Mutational analysis of a nanobody designed against an EF-hand domain-containing protein

The target is an EF-hand domain-containing protein from Gammaproteobacteria.

Target sequence: MYRVTLVCKGLNHSVGSKVSNYILEEFKEHRNWHINPQCKWLNNILKFTSETDFDDDGQATLDEFGDCLVACVEDYCDSKITIESVEKVGRGI

Starting nanobody, numbered sequentially along its chain: EVQLVESGGGVVQPGGSLRLSCVASRILTSSSMMAWYRQTPGNQRDWLATIGRNDRLYYADSVKGRFTVSRDNAKNTVYLQMNSLRPEDTALYYCRDGNYNYWGQGTLVTVSS

This is the structural model for those sequences.
Amino acid sequence: MYRVTLVCKGLNHSVGSKVSNYILEEFKEHRNWHINPQCKWLNNILKFTSETDFDDDGQATLDEFGDCLVACVEDYCDSKITIESVEKVGRGI
Amino acid sequence: EVQLVESGGGVVQPGGSLRLSCVASRILTSSSMMAWYRQTPGNQRDWLATIGRNDRLYYADSVKGRFTVSRDNAKNTVYLQMNSLRPEDTALYYCRDGNYNYWGQGTLVTVSS
């Protein structure tokens, strides 16, 4: 199992909390092959984590996160999403 | 509601090949994420392969180099080409739609000497 951590910078500070809540709920409701999704807004940085069976390079998680971001942010073109880490982890309890 | 129908399972000798098909009842696009799993009696389903956005491919170490996932979106179909089959590949094979978290009913593959 792989835990992917994404960092998104460049979002407007006024929308960060709204965006984090939307993405978290979207993953919980509609992308449930992601386990333990977390999304936090702190210091003008949006940080997302989740775990999947297969995403050993973080690209599938980045693509799905980007799709959610595009859906809720009209002026996202200056935002930058990076893969901070991909960790091989054991199955959760 | 999405329906997935797997086919192409059967009995094959070790070293043989099979091609599985999974037909979806929904339109598949380059944004669709589809996966193959297998299950042996008394065990959980094991992930094998994923075809993701823009045909990005992922494989479990146990099948890498032997199995190939592909799709034909015009036919709403995902394929699993299985080569160099071994007795331990004997299982019920499932297709999964990751966008809606639906599963097919499975197709049985038996590899016996």

All structures and effects on binding described here are computational predictions, and none has been measured.

Trial 1. The binder mutation Gly98→Glu, in CDR3, is predicted to be neutral relative to the starting design, which serves as the first reference. Glycine only grazes the target's Trp33, and glutamate makes little more than glancing contact with Trp33 and Phe54. The pose shifts. The binder's Arg53 leaves the target's Asp63 and approaches the like-charged Arg31, while the binder's Arg56 and Tyr58 pick up contacts with Asp63. These and other small exchanges appear to cancel, and the mutation is not retained.

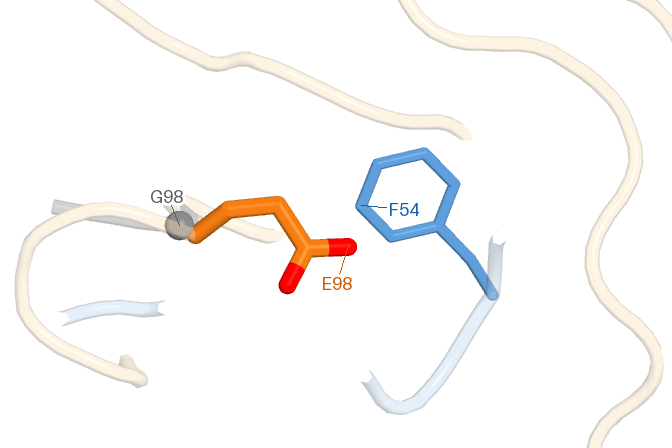
Gly98→Glu near the target's Phe54, with the old binder superposed on the new pose; in the close-ups the old side chain is gray, the new one orange and target residues blue. These views use one predicted model apiece and draw its polar contacts as dashes; a bond that most other predictions lack is treated as absent in the text.

Trial 2. Combining Met33→Asp in CDR1 with Thr50→Asn, Arg53→Glu and Arg56→Lys in CDR2 is predicted to impair binding severely. In the reference, the binder's Met33 lies against the target's Trp33, Phe54, Ala60 and Glu64, and its Thr50 against Phe54. Arg53 forms a salt bridge with the target's Asp67, and Arg56 rests on the target's Gln59. The variant cannot be placed reliably. Two new carboxylates facing an acidic surface are a plausible cause, although the four mutations cannot be separated.

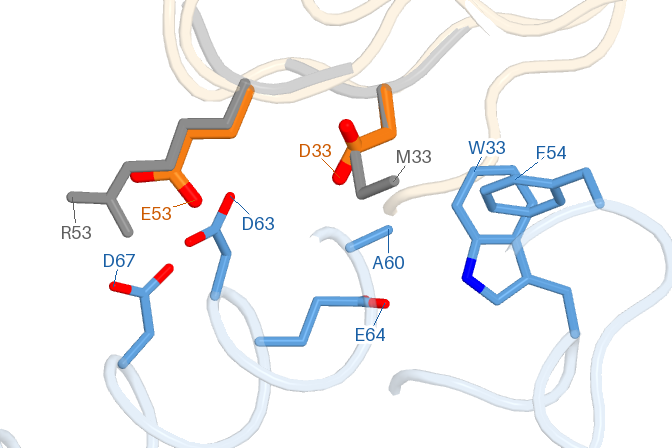
Met33→Asp and Arg53→Glu superposed on the reference pose, with the target's Trp33, Phe54, Asp63, Glu64 and Asp67.

Trial 3. With Tyr58→Arg in CDR2 and Arg96→Trp, Gly98→Trp and Asn101→Leu in CDR3, predicted affinity decreases sharply. The original Tyr58 covers the target's Phe54 and Ala60 and hydrogen-bonds to the Ala60 backbone. The binder's Arg96 leans on the target's Trp33, and its Asn101 hydrogen-bonds to the target's Asn32. No dependable pose remains. Leucine cannot reproduce the asparagine's side-chain hydrogen bond, and two tryptophans may crowd the loop, but no single cause is established.

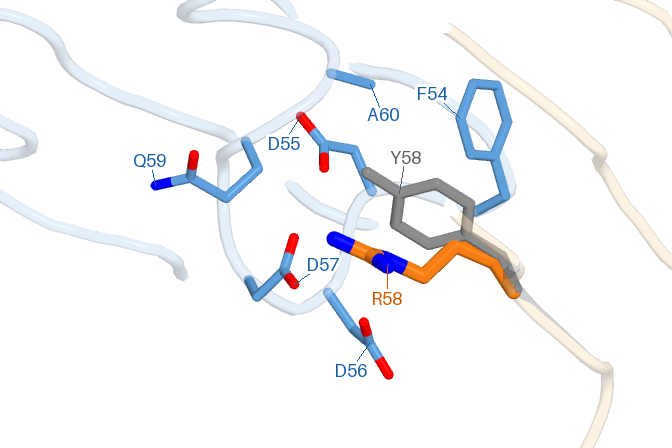
Tyr58→Arg superposed on the reference pose, with target residues Phe54 to Asp57, Gln59 and Ala60.

Trial 4. The set Arg56→Lys, Tyr58→Arg, Arg96→Thr and Asn99→Ser gives a poorer predicted binder. It replaces the side chains that meet the target's Gln59, Phe54, Ala60 and Trp33, along with Asn99, which only brushes the target's His30. The binding mode becomes uncertain. An arginine at binder position 58 might seem suited to the nearby target aspartates, but any such attraction is not enough to offset the changes made together here.

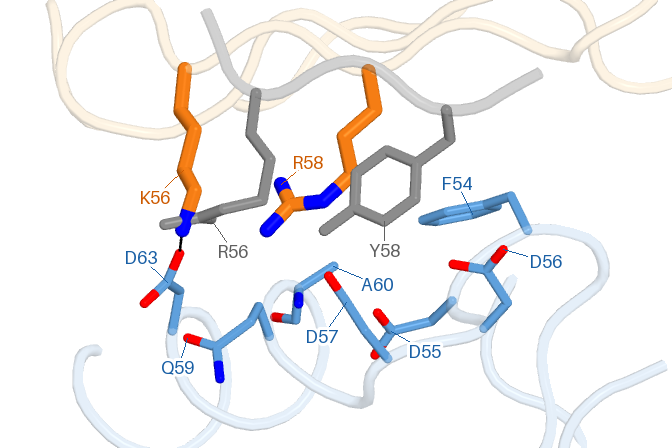
Tyr58→Arg and Arg56→Lys beside the target's Phe54 to Asp57, Gln59, Ala60 and Asp63.

Trial 5. For Arg56→Lys, Tyr58→Asn, Arg96→Lys and Asn101→Val together, the predicted effect is strongly negative. The lysines preserve charge, but asparagine lacks the ring that Tyr58 lays on the target's Phe54, and valine has no polar group to offer the target's Asn32. Either loss could matter. Without a credible pose, their contributions cannot be told apart from those of the lysines.

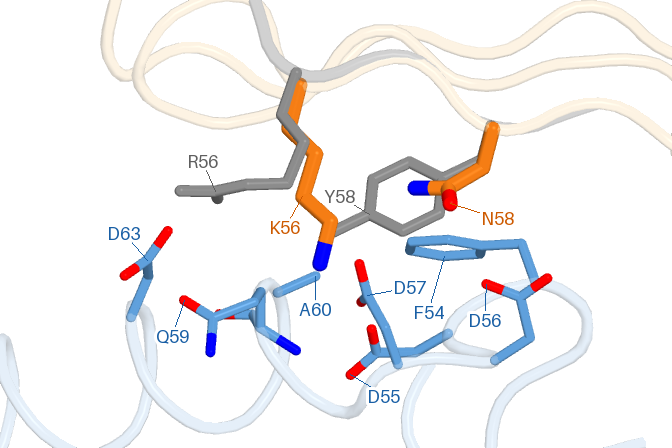
Tyr58→Asn and Arg56→Lys superposed on the reference pose, near the target's Phe54, Gln59, Ala60 and Asp63.

Trial 6. The combination of Arg56→Ile, Tyr58→Phe, Arg96→Lys and Asn101→Tyr is predicted to be highly deleterious. Phenylalanine keeps the ring at binder position 58 but lacks the hydroxyl, the likely partner of the target's Ala60 backbone. Isoleucine removes a positive charge beside the target's Gln59, and the residues facing its Trp33 and Asn32 change as well. The pose is again unresolved, so keeping this ring is not sufficient when the other three positions are altered.

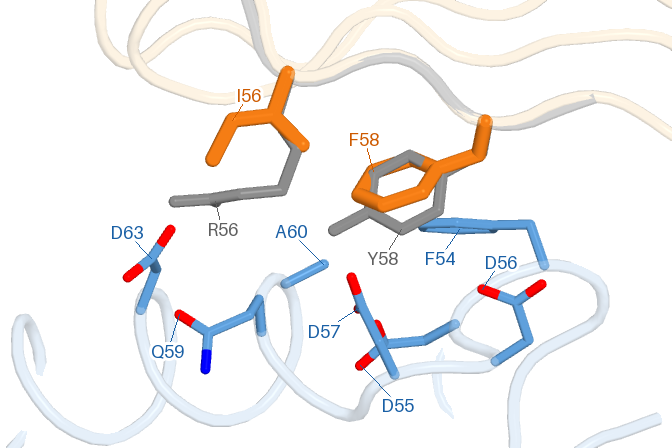
Tyr58→Phe and Arg56→Ile superposed on the reference pose, near the target's Phe54, Gln59, Ala60 and Asp63.

Trial 7. Gly98→Ala alone is predicted to impair binding. A methyl group is added where glycine scarcely reaches the target's Trp33, and the complex is no longer modelled with confidence. The contacts do not explain this result. Alanine may restrict the CDR3 backbone without being long enough to gain useful packing.

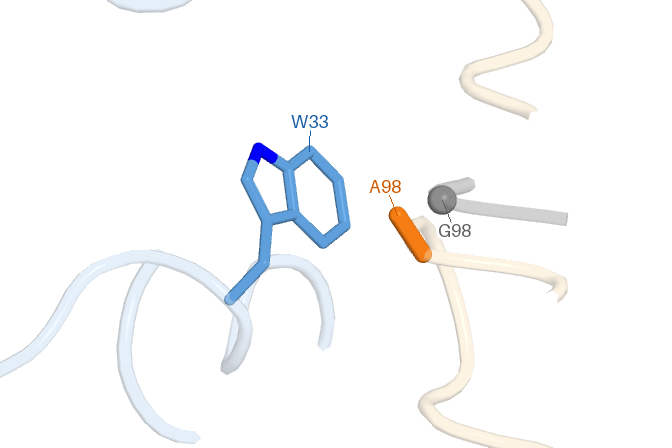
Gly98→Ala next to the target's Trp33.

Trial 8. With Gly98→Leu, predicted affinity increases. Leucine packs against both Trp33 and Phe54 of the target, and a backbone hydrogen bond now links it to Trp33. Elsewhere, the binder's Met33 loses contact with the target's Glu64, which instead forms a salt bridge with the binder's Arg53. A nonpolar side chain long enough to reach both rings probably suits this site better than short alanine or charged glutamate. This variant becomes the reference.

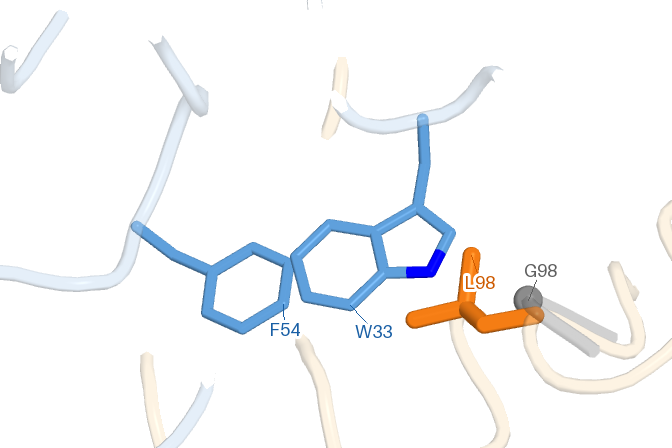
Gly98→Leu with the target's Trp33 and Phe54.

Trial 9. The predicted effect of Arg53→Gly is negative. In the reference, this CDR2 arginine lies along Asp63 and pairs with Glu64 and Asp67, all on one target helix. Glycine makes no persistent contact with the target. The binder's Tyr58 gains a hydrogen bond to the target's Asp57, but this apparently does not compensate for the lost salt bridges.

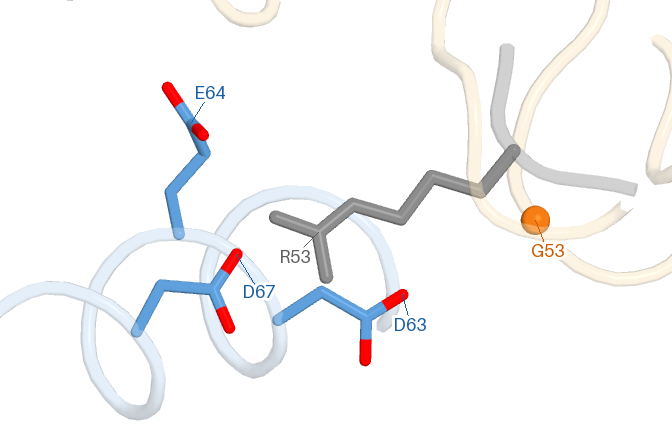
Arg53→Gly facing the target's Asp63, Glu64 and Asp67.

Trial 10. Tyr58→Leu yields a much poorer predicted binder. The tyrosine rests on the target's Phe54, and with leucine in its place no reliable pose is found. Because only one residue changes, the loss can be assigned to this position. Hydrophobic character alone seems insufficient, and the flat ring, its hydroxyl or both may be needed.

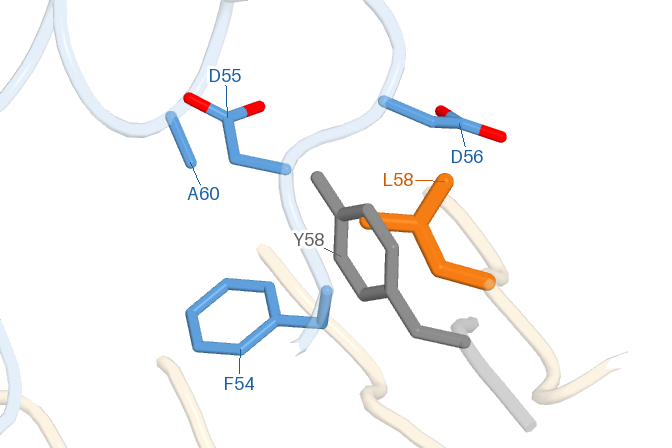
Tyr58→Leu with the target's Phe54, Asp55, Asp56 and Ala60.

Trial 11. Introduced together, Met33→Thr, Arg53→Tyr, Arg56→Ser and Asn101→Ser are predicted to be strongly deleterious. Threonine shortens the side chain that reaches the target's Trp33 and Phe54, and serine shortens the one bonded to its Asn32. CDR2 also loses two positive charges, one paired with the target's Glu64 and Asp67 and the other only skimming its Gln59. The variant has no well-defined pose, perhaps because several parts of the interface weaken at once.

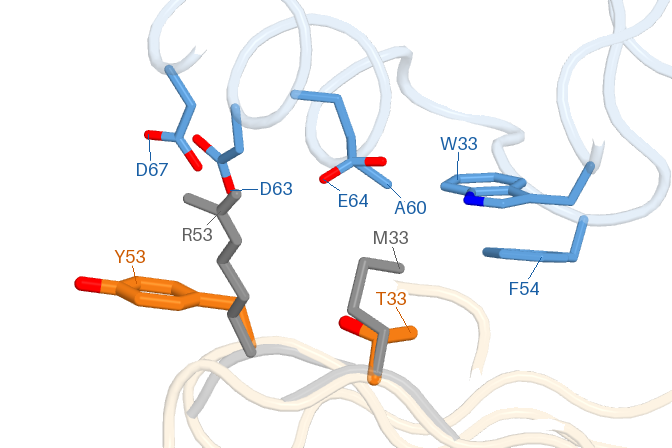
Arg53→Tyr and Met33→Thr superposed on the reference pose, with the target's Trp33, Phe54, Asp63, Glu64 and Asp67.

Trial 12. Leu98→Thr lowers predicted affinity substantially. Threonine still touches the target's Trp33, but the packing on Phe54 and the backbone hydrogen bond to Trp33 disappear. The binder's Asn101 also loses its hydrogen bond to the target's Asn32. A short, polar, β-branched residue seems unable to span the two rings, and may displace the rest of CDR3.

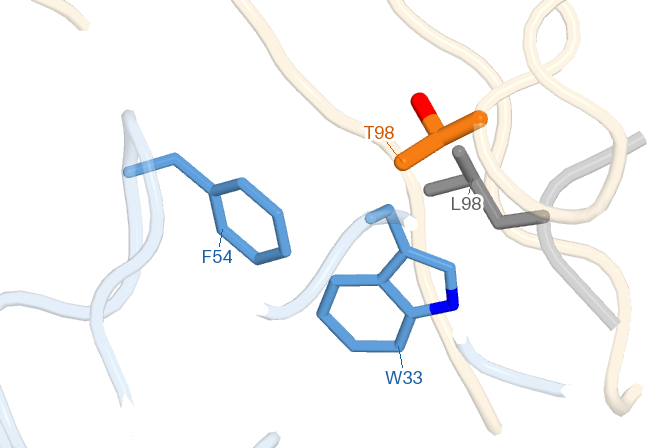
Leu98→Thr with the target's Trp33 and Phe54.

Trial 13. Thr50→Asn, now tested alone, is predicted to impair binding greatly. Threonine sits against the target's Phe54, as do the binder's Met33, Trp47 and Tyr58. The asparagine variant cannot be positioned with any certainty. A polar amide is probably a poor substitute for threonine's compact, methyl-bearing side chain in this largely nonpolar setting.

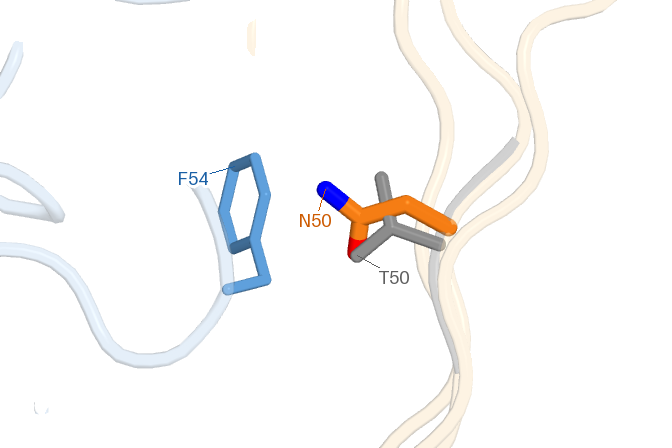
Thr50→Asn beside the target's Phe54.

Trial 14. Predicted affinity decreases with Arg53→Tyr. The ring maintains contact with the target's Asp63 but cannot form salt bridges with Glu64 and Asp67. The binder's Met33 regains the target's Glu64, while Leu98 loses its backbone hydrogen bond to the target's Trp33. Taken with the glycine result, this suggests that bulk cannot replace positive charge at binder position 53.

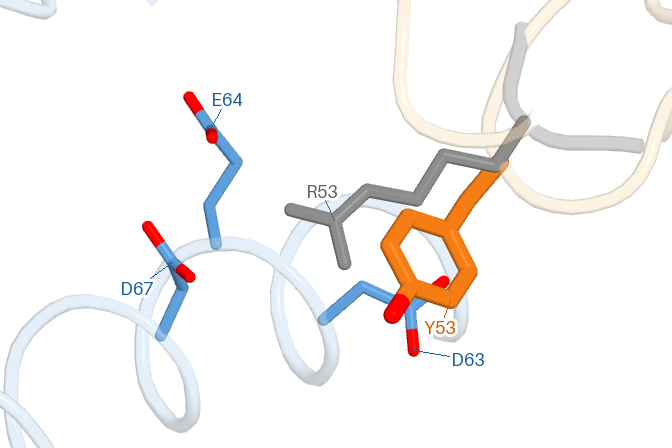
Arg53→Tyr facing the target's Asp63, Glu64 and Asp67.

Trial 15. Asn99→Tyr, in CDR3, is predicted to be beneficial. Whereas asparagine hardly reaches the target's His30, tyrosine hydrogen-bonds to it, packs against His30 and Arg31, and pairs backbone to backbone with Arg31. The binder's Asn101 trades its earlier hydrogen bond to the target's Asn32 for bonds to the backbone of Glu29, Arg31 and Asn32. Closer engagement of this target segment appears to outweigh the loss of the salt bridge between the binder's Arg53 and the target's Glu64. Tyr99 joins Leu98 in the new reference.

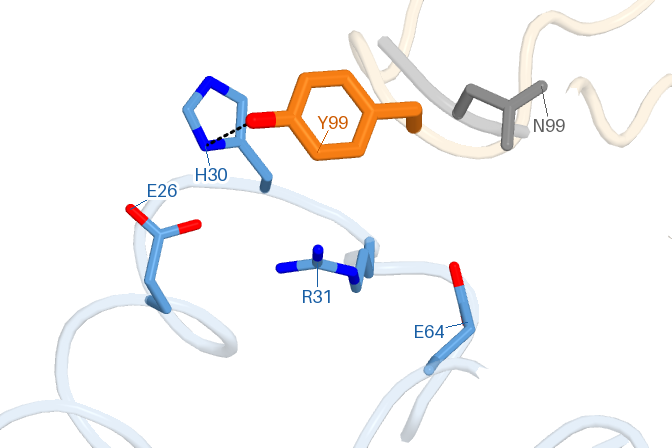
Asn99→Tyr with the target's Glu26, His30, Arg31 and Glu64.

Trial 16. The variant carrying Arg56→Pro, Tyr58→Asn, Tyr100→Leu and Asn101→Phe is a far poorer predicted binder. In the reference, Arg56 forms a salt bridge with the target's Asp57, Tyr58 lies on its Phe54, and Asn101 bonds to its backbone. Tyr100 makes only marginal contact with the target's His30. The replacements remove the charge, ring and amide behind the main interactions, and proline may also distort CDR2. No trustworthy pose emerges to show which matters most.

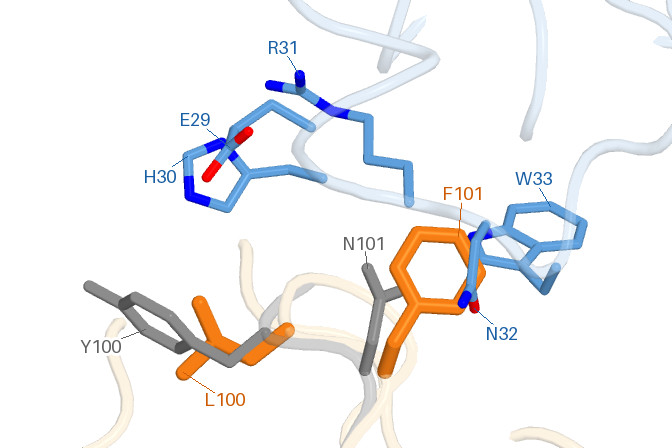
Asn101→Phe and Tyr100→Leu superposed on the reference pose, along target residues Glu29 to Trp33.

Trial 17. Ser32→Asp in CDR1, together with Arg96→Tyr, Leu98→Tyr and Tyr100→Gln in CDR3, is predicted to improve binding. Tyr98 keeps the packing on the target's Trp33 and Phe54. Tyr96 only grazes the target's Asn32, giving up the arginine's hydrogen bond there and its contact with Trp33. Neither Asp32 nor Gln100 of the binder engages the target consistently. The binder's Tyr99 moves from the target's His30 to its Trp33, which the binder's Met33 no longer touches. Framework Tyr37 gains a hydrogen bond to the target's Asp53, and the binder's Arg53 recovers its salt bridge with the target's Glu64. The gain may come from this rearrangement, but no one mutation can be credited. All four pass into the reference.

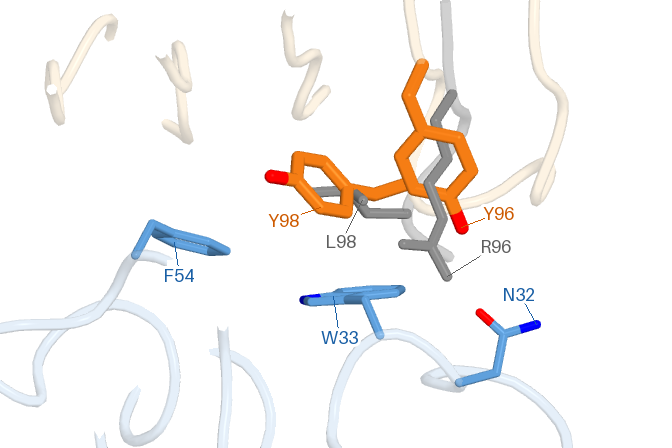
Leu98→Tyr and Arg96→Tyr with the target's Asn32, Trp33 and Phe54.

Trial 18. Arg53→Ile has a large negative predicted effect. Isoleucine touches the target's Glu64 but loses Asp63 and both salt bridges. The binder's Tyr37 also lets go of the target's Asp53, and its Asn101 of the target's Asn32. New contacts from the binder's Tyr58 to the target's Asp57 and Ala60 do not make up the difference. A nonpolar side chain seems ill suited to these carboxylates, and arginine is retained.

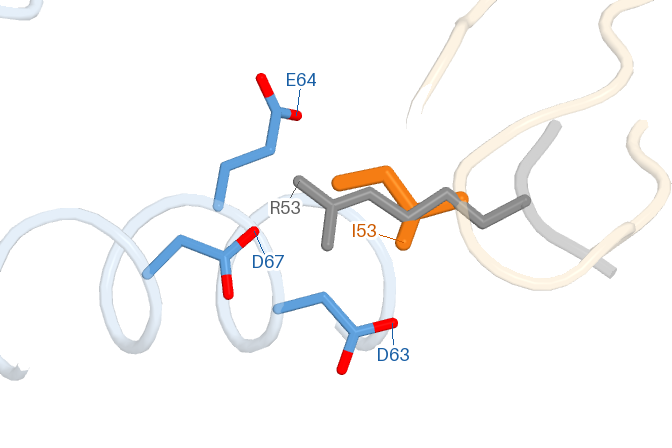
Arg53→Ile facing the target's Asp63, Glu64 and Asp67.

The best design overall is that of trial 17, a much better predicted binder than the starting nanobody, with a confidently modelled interface. It differs from the start by Ser32→Asp, Arg96→Tyr, Gly98→Tyr, Asn99→Tyr and Tyr100→Gln.

Final sequence: EVQLVESGGGVVQPGGSLRLSCVASRILTSSDMMAWYRQTPGNQRDWLATIGRNDRLYYADSVKGRFTVSRDNAKNTVYLQMNSLRPEDTALYYCYDYYQNYWGQGTLVTVSS

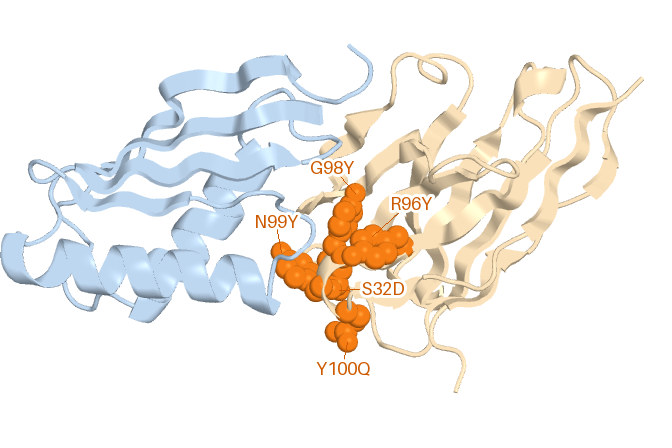
The final complex, with the target in pale blue, the binder in pale orange and side chains that differ from the start as orange spheres.

The predictions favor a binder that encloses the target's Phe54 and Trp33 with aromatic and nonpolar surfaces. The binder's Met33, Trp47, Thr50, Tyr58 and Tyr98 surround Phe54. Binder position 98 is best served by a side chain that packs on both rings, either leucine or, in the final combination, tyrosine. Tyrosine is also favored at position 99, where it finally lies against the target's Trp33 and hydrogen-bonds to its Glu64.

Beside this core, the predictions favor arginine at binder position 53, opposite the target's Asp63, Glu64 and Asp67. The binder's Arg56, Asn101 and Tyr37 add contacts with the target's Asp63, Asn32 and Asp53, respectively, although none of these three is tested alone. The models argue against uncharged residues at binder position 53, alanine or threonine at 98, asparagine at 50 and leucine at 58, and against replacing several of the CDR2 contact residues at once.